# Fitting a minibinder to an arginine-rich site on a WYL domain protein

The site on this WYL domain-containing protein from Undibacterium sp. KW1 posed a problem of mixed chemistry. Arginines lay among hydroxyl groups, exposed strand backbone and nonpolar side chains, so a binder had to balance charge and replace the hydrogen bonds of any water it displaced. All structures and outcomes here were predicted by computation, not measured.

Target sequence: MFNEEEGFAISIALTAARQLKLLDVAPSIESAQSKLQRILPDQLRQRLRAADTAIELNLQPATMPADKEVLAKISHAVAHKQSINLQYRSVSDMVSERKLDAYGLAFHATHWYVVGFCHLRQDIRSFRLDRVMRAELLSQQFTSPPDFSVISYLRSAVASIPRAYSVELLLKTDMQYARRYLSDAIAVLEQTTGGVLLYNQSEDLSWFARQLAALPFDFEVRKPAQLQDELRKVAERLLKNCS

Starting binder: MRELIREFGIEDEEEIDALADALTRRFRRSSPEEYDDDADEILNLFNVDDGALHDRLVELMRQ

Predicted complex (target, then binder):
Amino acid sequence: MFNEEEGFAISIALTAARQLKLLDVAPSIESAQSKLQRILPDQLRQRLRAADTAIELNLQPATMPADKEVLAKISHAVAHKQSINLQYRSVSDMVSERKLDAYGLAFHATHWYVVGFCHLRQDIRSFRLDRVMRAELLSQQFTSPPDFSVISYLRSAVASIPRAYSVELLLKTDMQYARRYLSDAIAVLEQTTGGVLLYNQSEDLSWFARQLAALPFDFEVRKPAQLQDELRKVAERLLKNCS
Amino acid sequence: MRELIREFGIEDEEEIDALADALTRRFRRSSPEEYDDDADEILNLFNVDDGALHDRLVELMRQ
């Protein structure tokens, strides 16, 4: 039996999923919402209905809802580490087939993506789910890289490219807290007795400085000196804008 | 390449130069049968859905 907090969380999650148009299964989402309402006590149901009317979500929906059959097959392949055969239509409308070892799925910038090792190109590649014409599970299994992040791959398109600067910071916090704010794909973190060391290769120190400025804990820049300059620019700009 | 990166909506010339160099290094040894897939990947990484830009990237790779 769901308690009140759990019921509220589920109701919000279903509403968000519907508004984001993540799947082409809107009737199934509506059915789940109706079934949830039928099993809840009347008092909880009325409170959730009132909260539902009072709460507005401003979410940017998918450009195209994911095909449920394609998403289910690829989700299964990711979970069970099974290779898949994709029939894929490129941006230029060329159709191809390739074997993919899918590492994960993500919704990013209004599209669903699958990222994995493409055997045709012998490299990690991304594919839009709305361009997958057919996905077939294969019997072959694979081993995925530990801690691979699809979102980090997509957001940091050039992060896999050689960087101009080696960045080293001492974070004055513990590893658990640091990981809440710092993605593994952005930086390598190492626990020490004096804090958490951060290592990163960056070609955009201005952007990285802005990310560091948002952290809720102190840090010490060890390398490079140019990052300290970028942090000073951010601080000066913020002070100038305070009145 | 730099012109295409500007069409992706990036305005900072230093960032454009860095991205152009980085993408060129990543795809520098592509063979002709790979150009379509490489262009597709670049467009995915910038979240661009434009067949004309795809074709221009392929043409740049031929040079």
């Amino acid at each position: 039996m769901f308690n009140e907090e759990e019921g509220f969380a589920i109701s919000i999650a279903l509403t968000a999923a519907r508004q984001l148009k993540l799947l082409d299964v809107a009737p199934s989402i509506e059915s789940a919402q109706s079934k949830l309402q039928r099993i809840l006590p009347d008092q909880l149901r009325q409170r959730l209905r009132a909260a539902d009317t009072a709460i507005e979500l401003n979410l940017q929906p998918a450009t195209m809802p994911a095909d449920k059959e394609v998403l289910a097959k690829i989700s299964h392949a990711v979970a069970h580490k099974q290779s898949i055969n994709l029939q894929y239509r490129s941006v230029s409308d060329m159709v191809s087939e390739r074997k993919l070892d899918a590492y994960g799925l993500a919704f990013h910038a209004t599209h669903w993506y699958v990222v994995g090792f493409c055997h045709l190109r012998q490299d990690i590649r991304s594919f839009r789910l709305d361009r997958v014409m057919r996905a077939e599970l294969l019997s072959q299994q694979f081993t995925s890289p530990p801690d691979f992040s699809v979102i980090s791959y997509l957001r940091s398109a050039v992060a896999s490219i050689p960087r101009a600067y080696s960045v080293e910071l001492l974070l004055k916090t513990d590893m658990q807290y640091a990981r809440r704010y710092l993605s593994d794909a952005i930086a390598v973190l190492e626990q020490t007795t004096g804090g958490v060391l951060l290592y990163n290769q960056s070609e955009d120190l201005s952007w990285f400085a802005r990310q560091l400025a948002a952290l809720p804990f102190d840090f010490e820049v060890r390398k490079p000196a140019q990052l300290q300059d970028e942090l000073r620019k951010v601080a000066e700009r913020l002070l100038k804008n305070c009145s | 390449m730099r012109e295409l990166i500007r069409e992706f909506g990036i305005e900072d010339e230093e960032e454009i130069d860095a991205l152009a160099d980085a993408l060129t290094r990543r795809f520098r040894r592509s063979s002709p049968e790979e150009y379509d897939d490489d262009a597709d990947e670049i467009l995915n990484l910038f979240n661009v859905d434009d067949g004309a830009l795809h074709d221009r990237l392929v043409e740049l790779m031929r040079q």

The starting binder met the site mainly through its acidic helix 3. Each candidate was made from, and compared with, the best design so far, called the template.

## D36P + D40V + M61Q

Following D36P + D40V + M61Q, the complex was predicted to be far less stable, and the candidate could not be placed reliably. Binder D36 had hydrogen-bonded to target S92, and D40 to the backbone of target V91, while M61 had no lasting contact. Valine cannot supply that side-chain bond, and proline may have distorted helix 3.

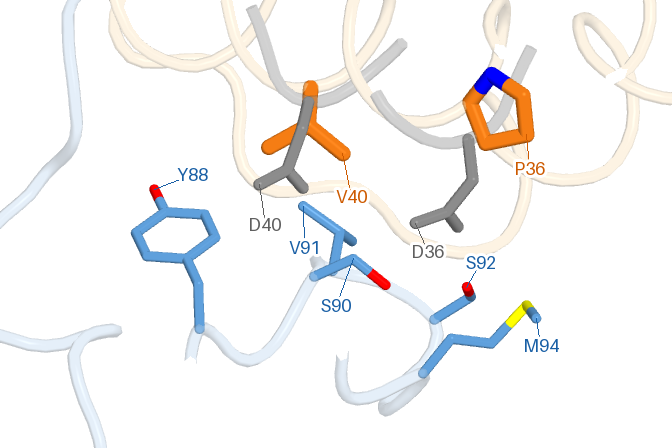
D40V and D36P near target S90, V91 and S92, with old side chains gray, new ones orange and target residues blue. In every panel, a dashed line is a polar contact in that particular model; the text goes by what most predictions agree on, which may be fewer bonds.

## A18F + E41V + N44D

Modelling placed A18F + E41V + N44D far below the template, with no dependable binding geometry. Binder A18 had no regular partner, but E41 and N44 had both bonded to the backbone and side chain of target S126. Losing E41's carboxylate and N44's amide donor plausibly undid that pairing.

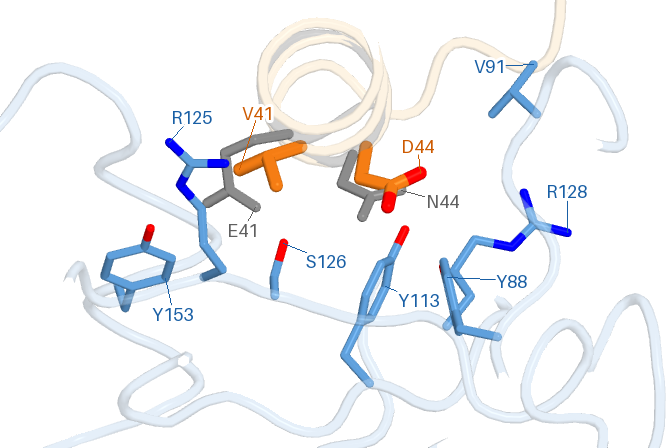
N44D and E41V overlaid on the earlier pose, near target Y113, S126 and Y153.

## A22W + L45K + D50V

The A22W + L45K + D50V change hurt predicted binding badly and left the orientation uncertain. Binder A22 had rested against target I161, and L45 against target Y153 and A157, whereas D50 only grazed the site. Lysine's charge or tryptophan's bulk may have suited these nonpolar contacts poorly.

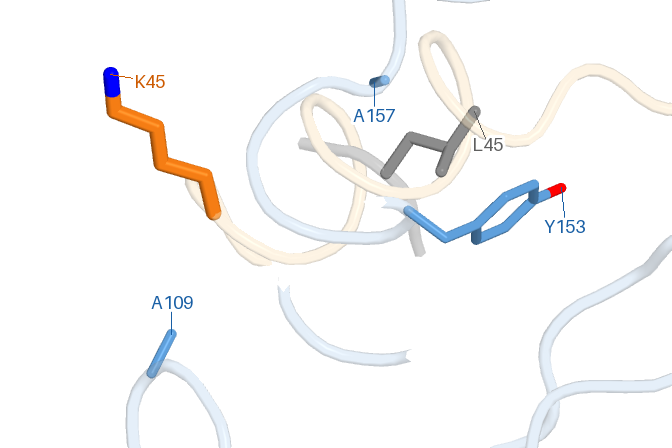
L45K overlaid on the earlier pose, near target A109, Y153 and A157.

## D40G + E41Y

D40G + E41Y was expected to weaken binding greatly, and no clear arrangement emerged. Helix 3 lost acids that had bonded to target V91, S126 and Y153. Glycine may also have made the helix less stable.

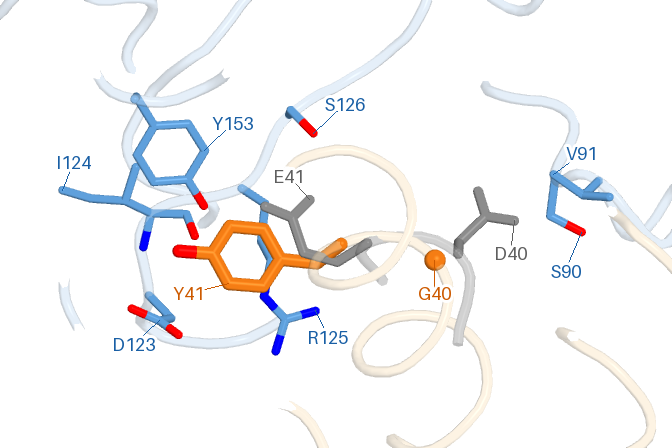
E41Y and D40G overlaid on the earlier pose, near target V91, S126 and Y153.

## E33R + E41N + N44D

The modelled complex bearing E33R + E41N + N44D was likely looser than the template's, and its geometry was unresolved. Binder E33 had bonded through its backbone to target R121, which an arginine might repel. The other mutations altered both partners of target S126.

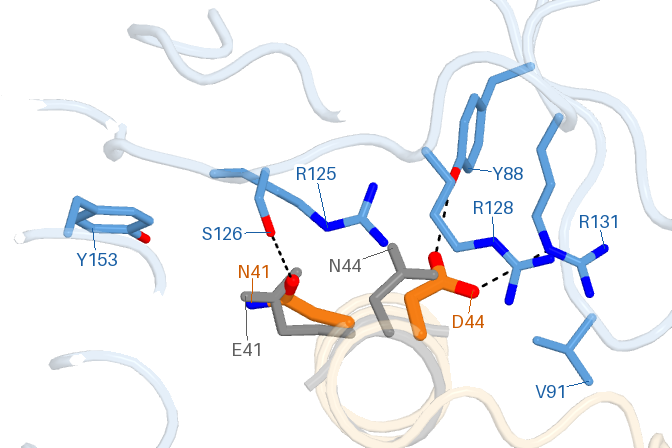
N44D and E41N near target R125, S126 and R128.

## E34S + D36E

With E34S + D36E present, the binder's predicted hold stayed about the same, and the template was kept. Binder S34 still leaned on target R121, and E36 preserved the hydrogen bond to target S92, suggesting some tolerance of side-chain length early in helix 3.

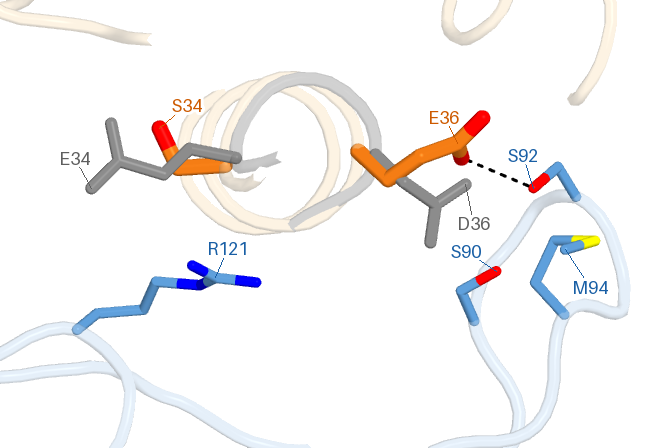
D36E and E34S near target S92 and R121.

## E34Q + D37N

Following E34Q + D37N, the computed complex was much less stable and had no trustworthy pose. Binder D37 had formed salt bridges with target R98 and R121. Since position 34 had just given up its charge without apparent cost, neutralizing D37 was the likelier cause.

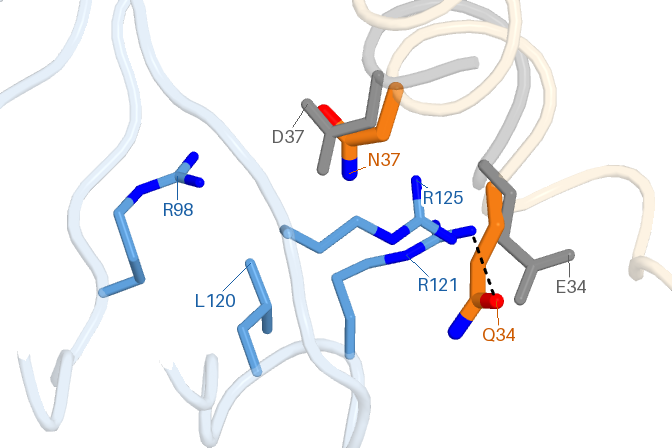
D37N and E34Q near target R98, R121 and R125.

## R25K + E34Y + L45Y

Prediction placed R25K + E34Y + L45Y above the template, which it replaced. Binder Y34 kept the contact with target R121, Y45 lay against target V158 instead of Y153 and A157, and K25 had no consistent partner. The binder shifted, so that D37 traded its salt bridge with target R121 for R125 while D38 did the reverse. No single mutation could be credited.

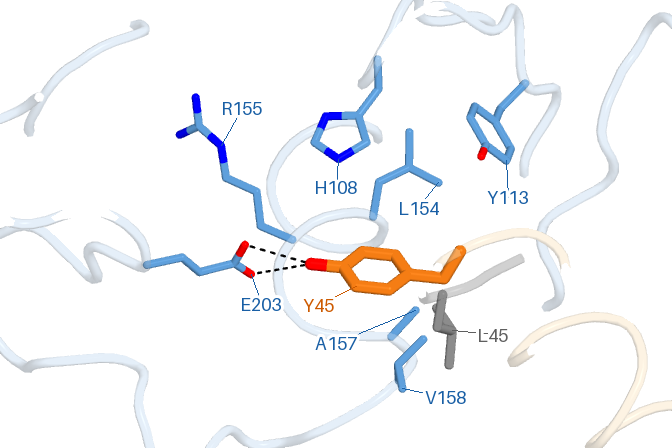
L45Y near target Y113, A157 and V158.

## S31P + Y45L

The S31P + Y45L change helped predicted binding and was carried forward. The restored leucine touched target Y113, A157 and V158, where tyrosine had met only V158. Binder P31 made no persistent contact but may have stiffened the loop before helix 3, so either mutation could have contributed.

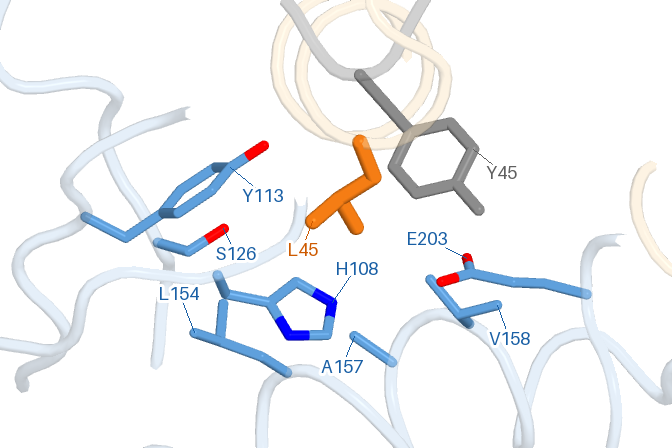
Y45L near target Y113, A157 and V158.

## N44F + N47V

N44F + N47V was expected to weaken binding severely, with no credible docking. Binder N44 had been hydrogen-bonding to target Y88 and R131, and loop residue N47 to target H111. Nonpolar replacements probably left those groups unsatisfied.

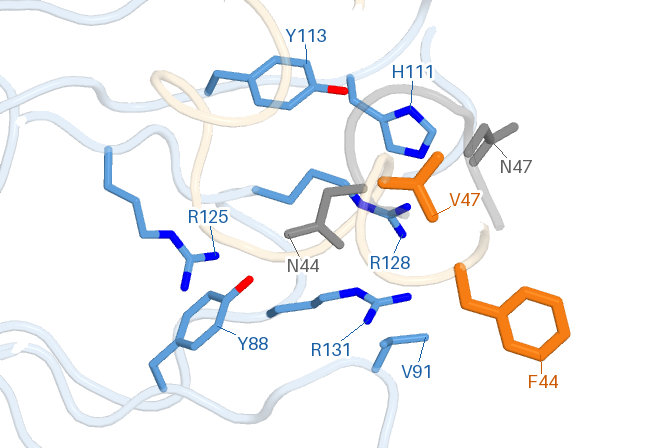
N44F and N47V overlaid on the earlier pose, near target Y88, H111 and R131.

## Y34M + D38E

The complex bearing Y34M + D38E was predicted to be far looser than the template's. Binder M34 added contact with target L120, and E38 bridged to target R125 as well as R121. However, binder D37 lost its packing and backbone bond with target R125, and D40 its bond to target Y88. The local gains may have come at these neighbours' expense.

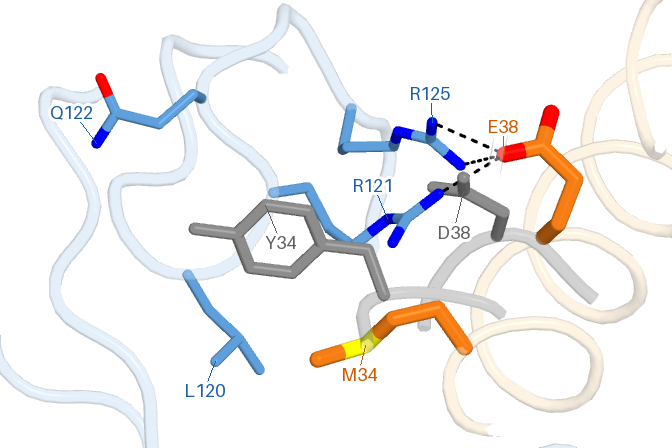
Y34M and D38E near target L120, R121 and R125.

## S30D + Y34F + L45F

With S30D + Y34F + L45F present, the modelled hold loosened. Binder positions 30 and 34 both let go of target R121, as did D38 in the shifted pose. F45 moved from target Y113 and V158 toward Y153 and L154. Either the release of R121 or this repacking could explain the decline.

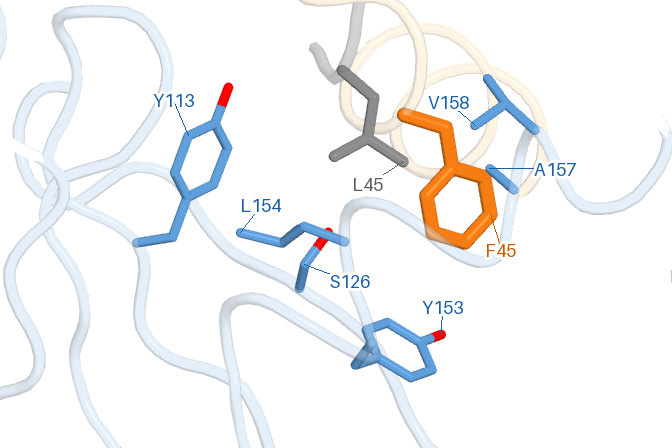
L45F near target Y113, Y153, L154 and V158.

## D38E + E41Q + G51S

Following D38E + E41Q + G51S, the predicted complex was less stable. Binder Q41 kept the bond to target S126's backbone but lost those to the S126 and Y153 hydroxyls, perhaps because an amide accepts hydrogen bonds less strongly than a carboxylate. Binder S51 met target V91, and E38 again reached target R125 while D37 lost contacts.

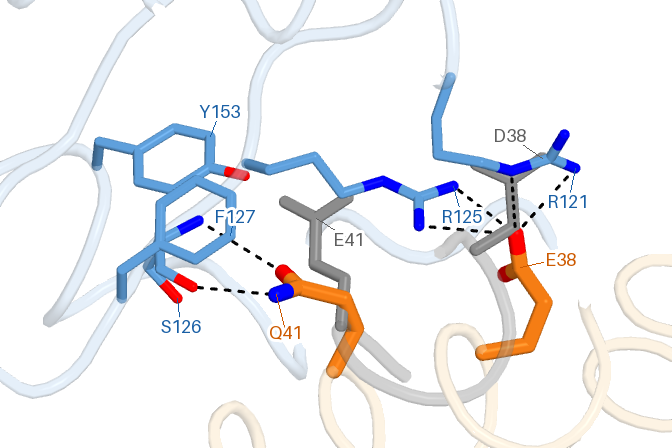
E41Q and D38E near target R125, S126 and Y153.

## E15F + A18S

Modelling placed E15F + A18S far above the template, and this candidate took over. The mutated helix 2 residues' own contacts did not explain it: F15 lost a glancing contact with target R163, and S18 merely brushed target S160. The pose moved, however, bringing binder D21 against target I161 and into a salt bridge with R163, while binder K25 bonded to target S156's backbone.

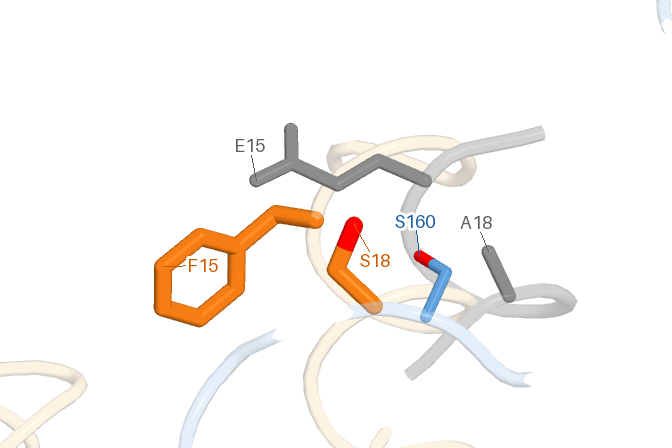
E15F and A18S near target S160, with the old binder overlaid on the new pose.

## L45F + V48S

The L45F + V48S change sharply hurt predicted binding, leaving no well-defined complex. Binder L45 had sat against target Y113 and V158, while V48 only skimmed target V91. A rigid ring may have fitted this pose poorly, though serine could also have disturbed the loop.

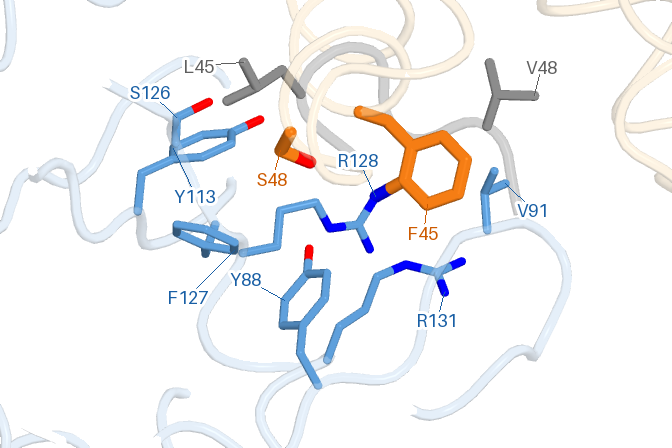
L45F and V48S near target V91, Y113 and R128.

## Y34W + D38W + L45V

Y34W + D38W + L45V was expected to weaken binding greatly. Both tryptophans touched target R121, but D38's salt bridge was gone, and the shorter V45 scarcely reached target Y113 and A157. The binder shifted and lost the new D21 and K25 contacts, which probably added to the cost.

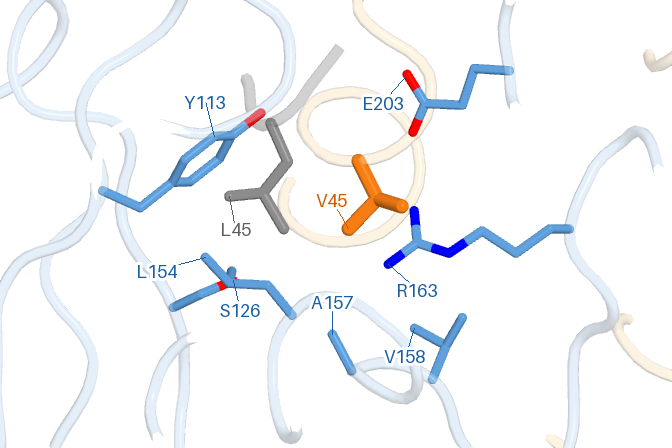
L45V near target Y113, A157 and V158.

## E41Q + N44Q

The computed complex bearing E41Q + N44Q was likely much looser than the template's. Binder Q41 lost the bond to target Y153, and the longer Q44 bonded to target S126 and R128 but no longer to R131. The D21 and K25 contacts also disappeared, suggesting that even conservative mutations here could misalign helix 2.

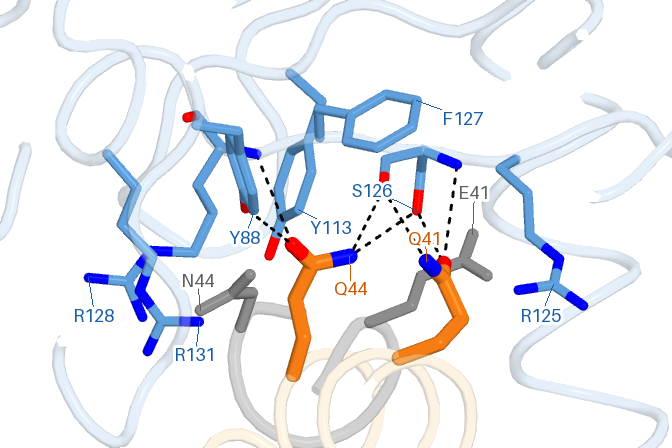
N44Q and E41Q near target Y88, S126, R128 and R131.

## E14Q + G51V

With E14Q + G51V present, the predicted hold loosened drastically. Binder position 14 remained marginal to the interface. On helix 4, V51 pressed against target V91 and S92 in place of glycine's backbone bond to S92. Its bulk may have driven the accompanying shift, which again cost the D21 and K25 contacts.

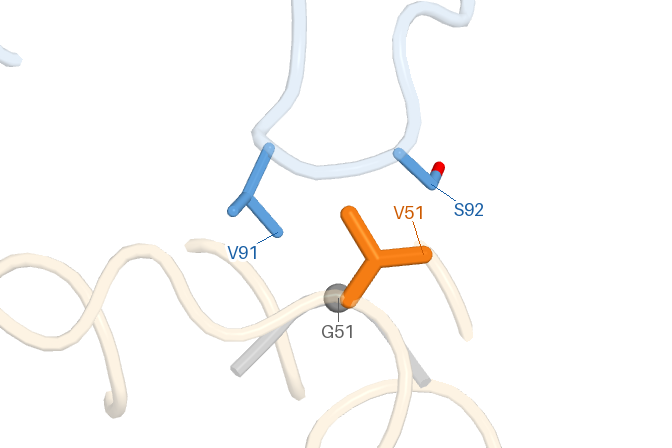
G51V near target V91 and S92, with the old binder overlaid on the new pose.

## The resulting design and what the site favored

The best design carried E15F + A18S + R25K + S31P + E34Y. It was predicted to bind far better than the start, with a confidently modelled interface.

Final binder: MRELIREFGIEDEEFIDSLADALTKRFRRSPPEYYDDDADEILNLFNVDDGALHDRLVELMRQ

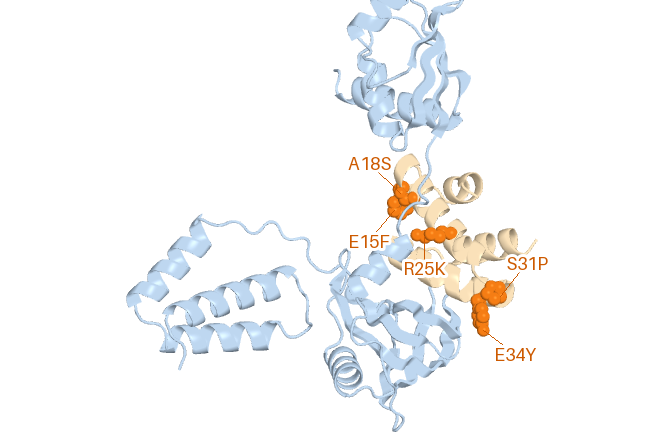
The whole final complex, with the target pale blue, the binder pale orange and side chains that differ from the start as orange spheres.

The predictions favored an acidic helix 3, with aspartates at 37, 38 and 40 facing target R98, R121 and R125. They also favored glutamate at 41 for target S126 and Y153, asparagine at 44 for target Y88 and R131, and leucine at 45 against target Y113 and V158. Around this core, binder Y34 lay on target R121, D49 paired with target R128 and R131, and G51 sat close to target S92. On helix 2, acidic D21 and basic K25 extended the interface to target R163 and nearby backbone.

Candidates generally fared worse in prediction when they neutralized or lengthened the central acids, replaced N44, enlarged G51, or put lysine, valine or phenylalanine at 45. Because mutations always came in groups, these preferences for individual positions remained inferences.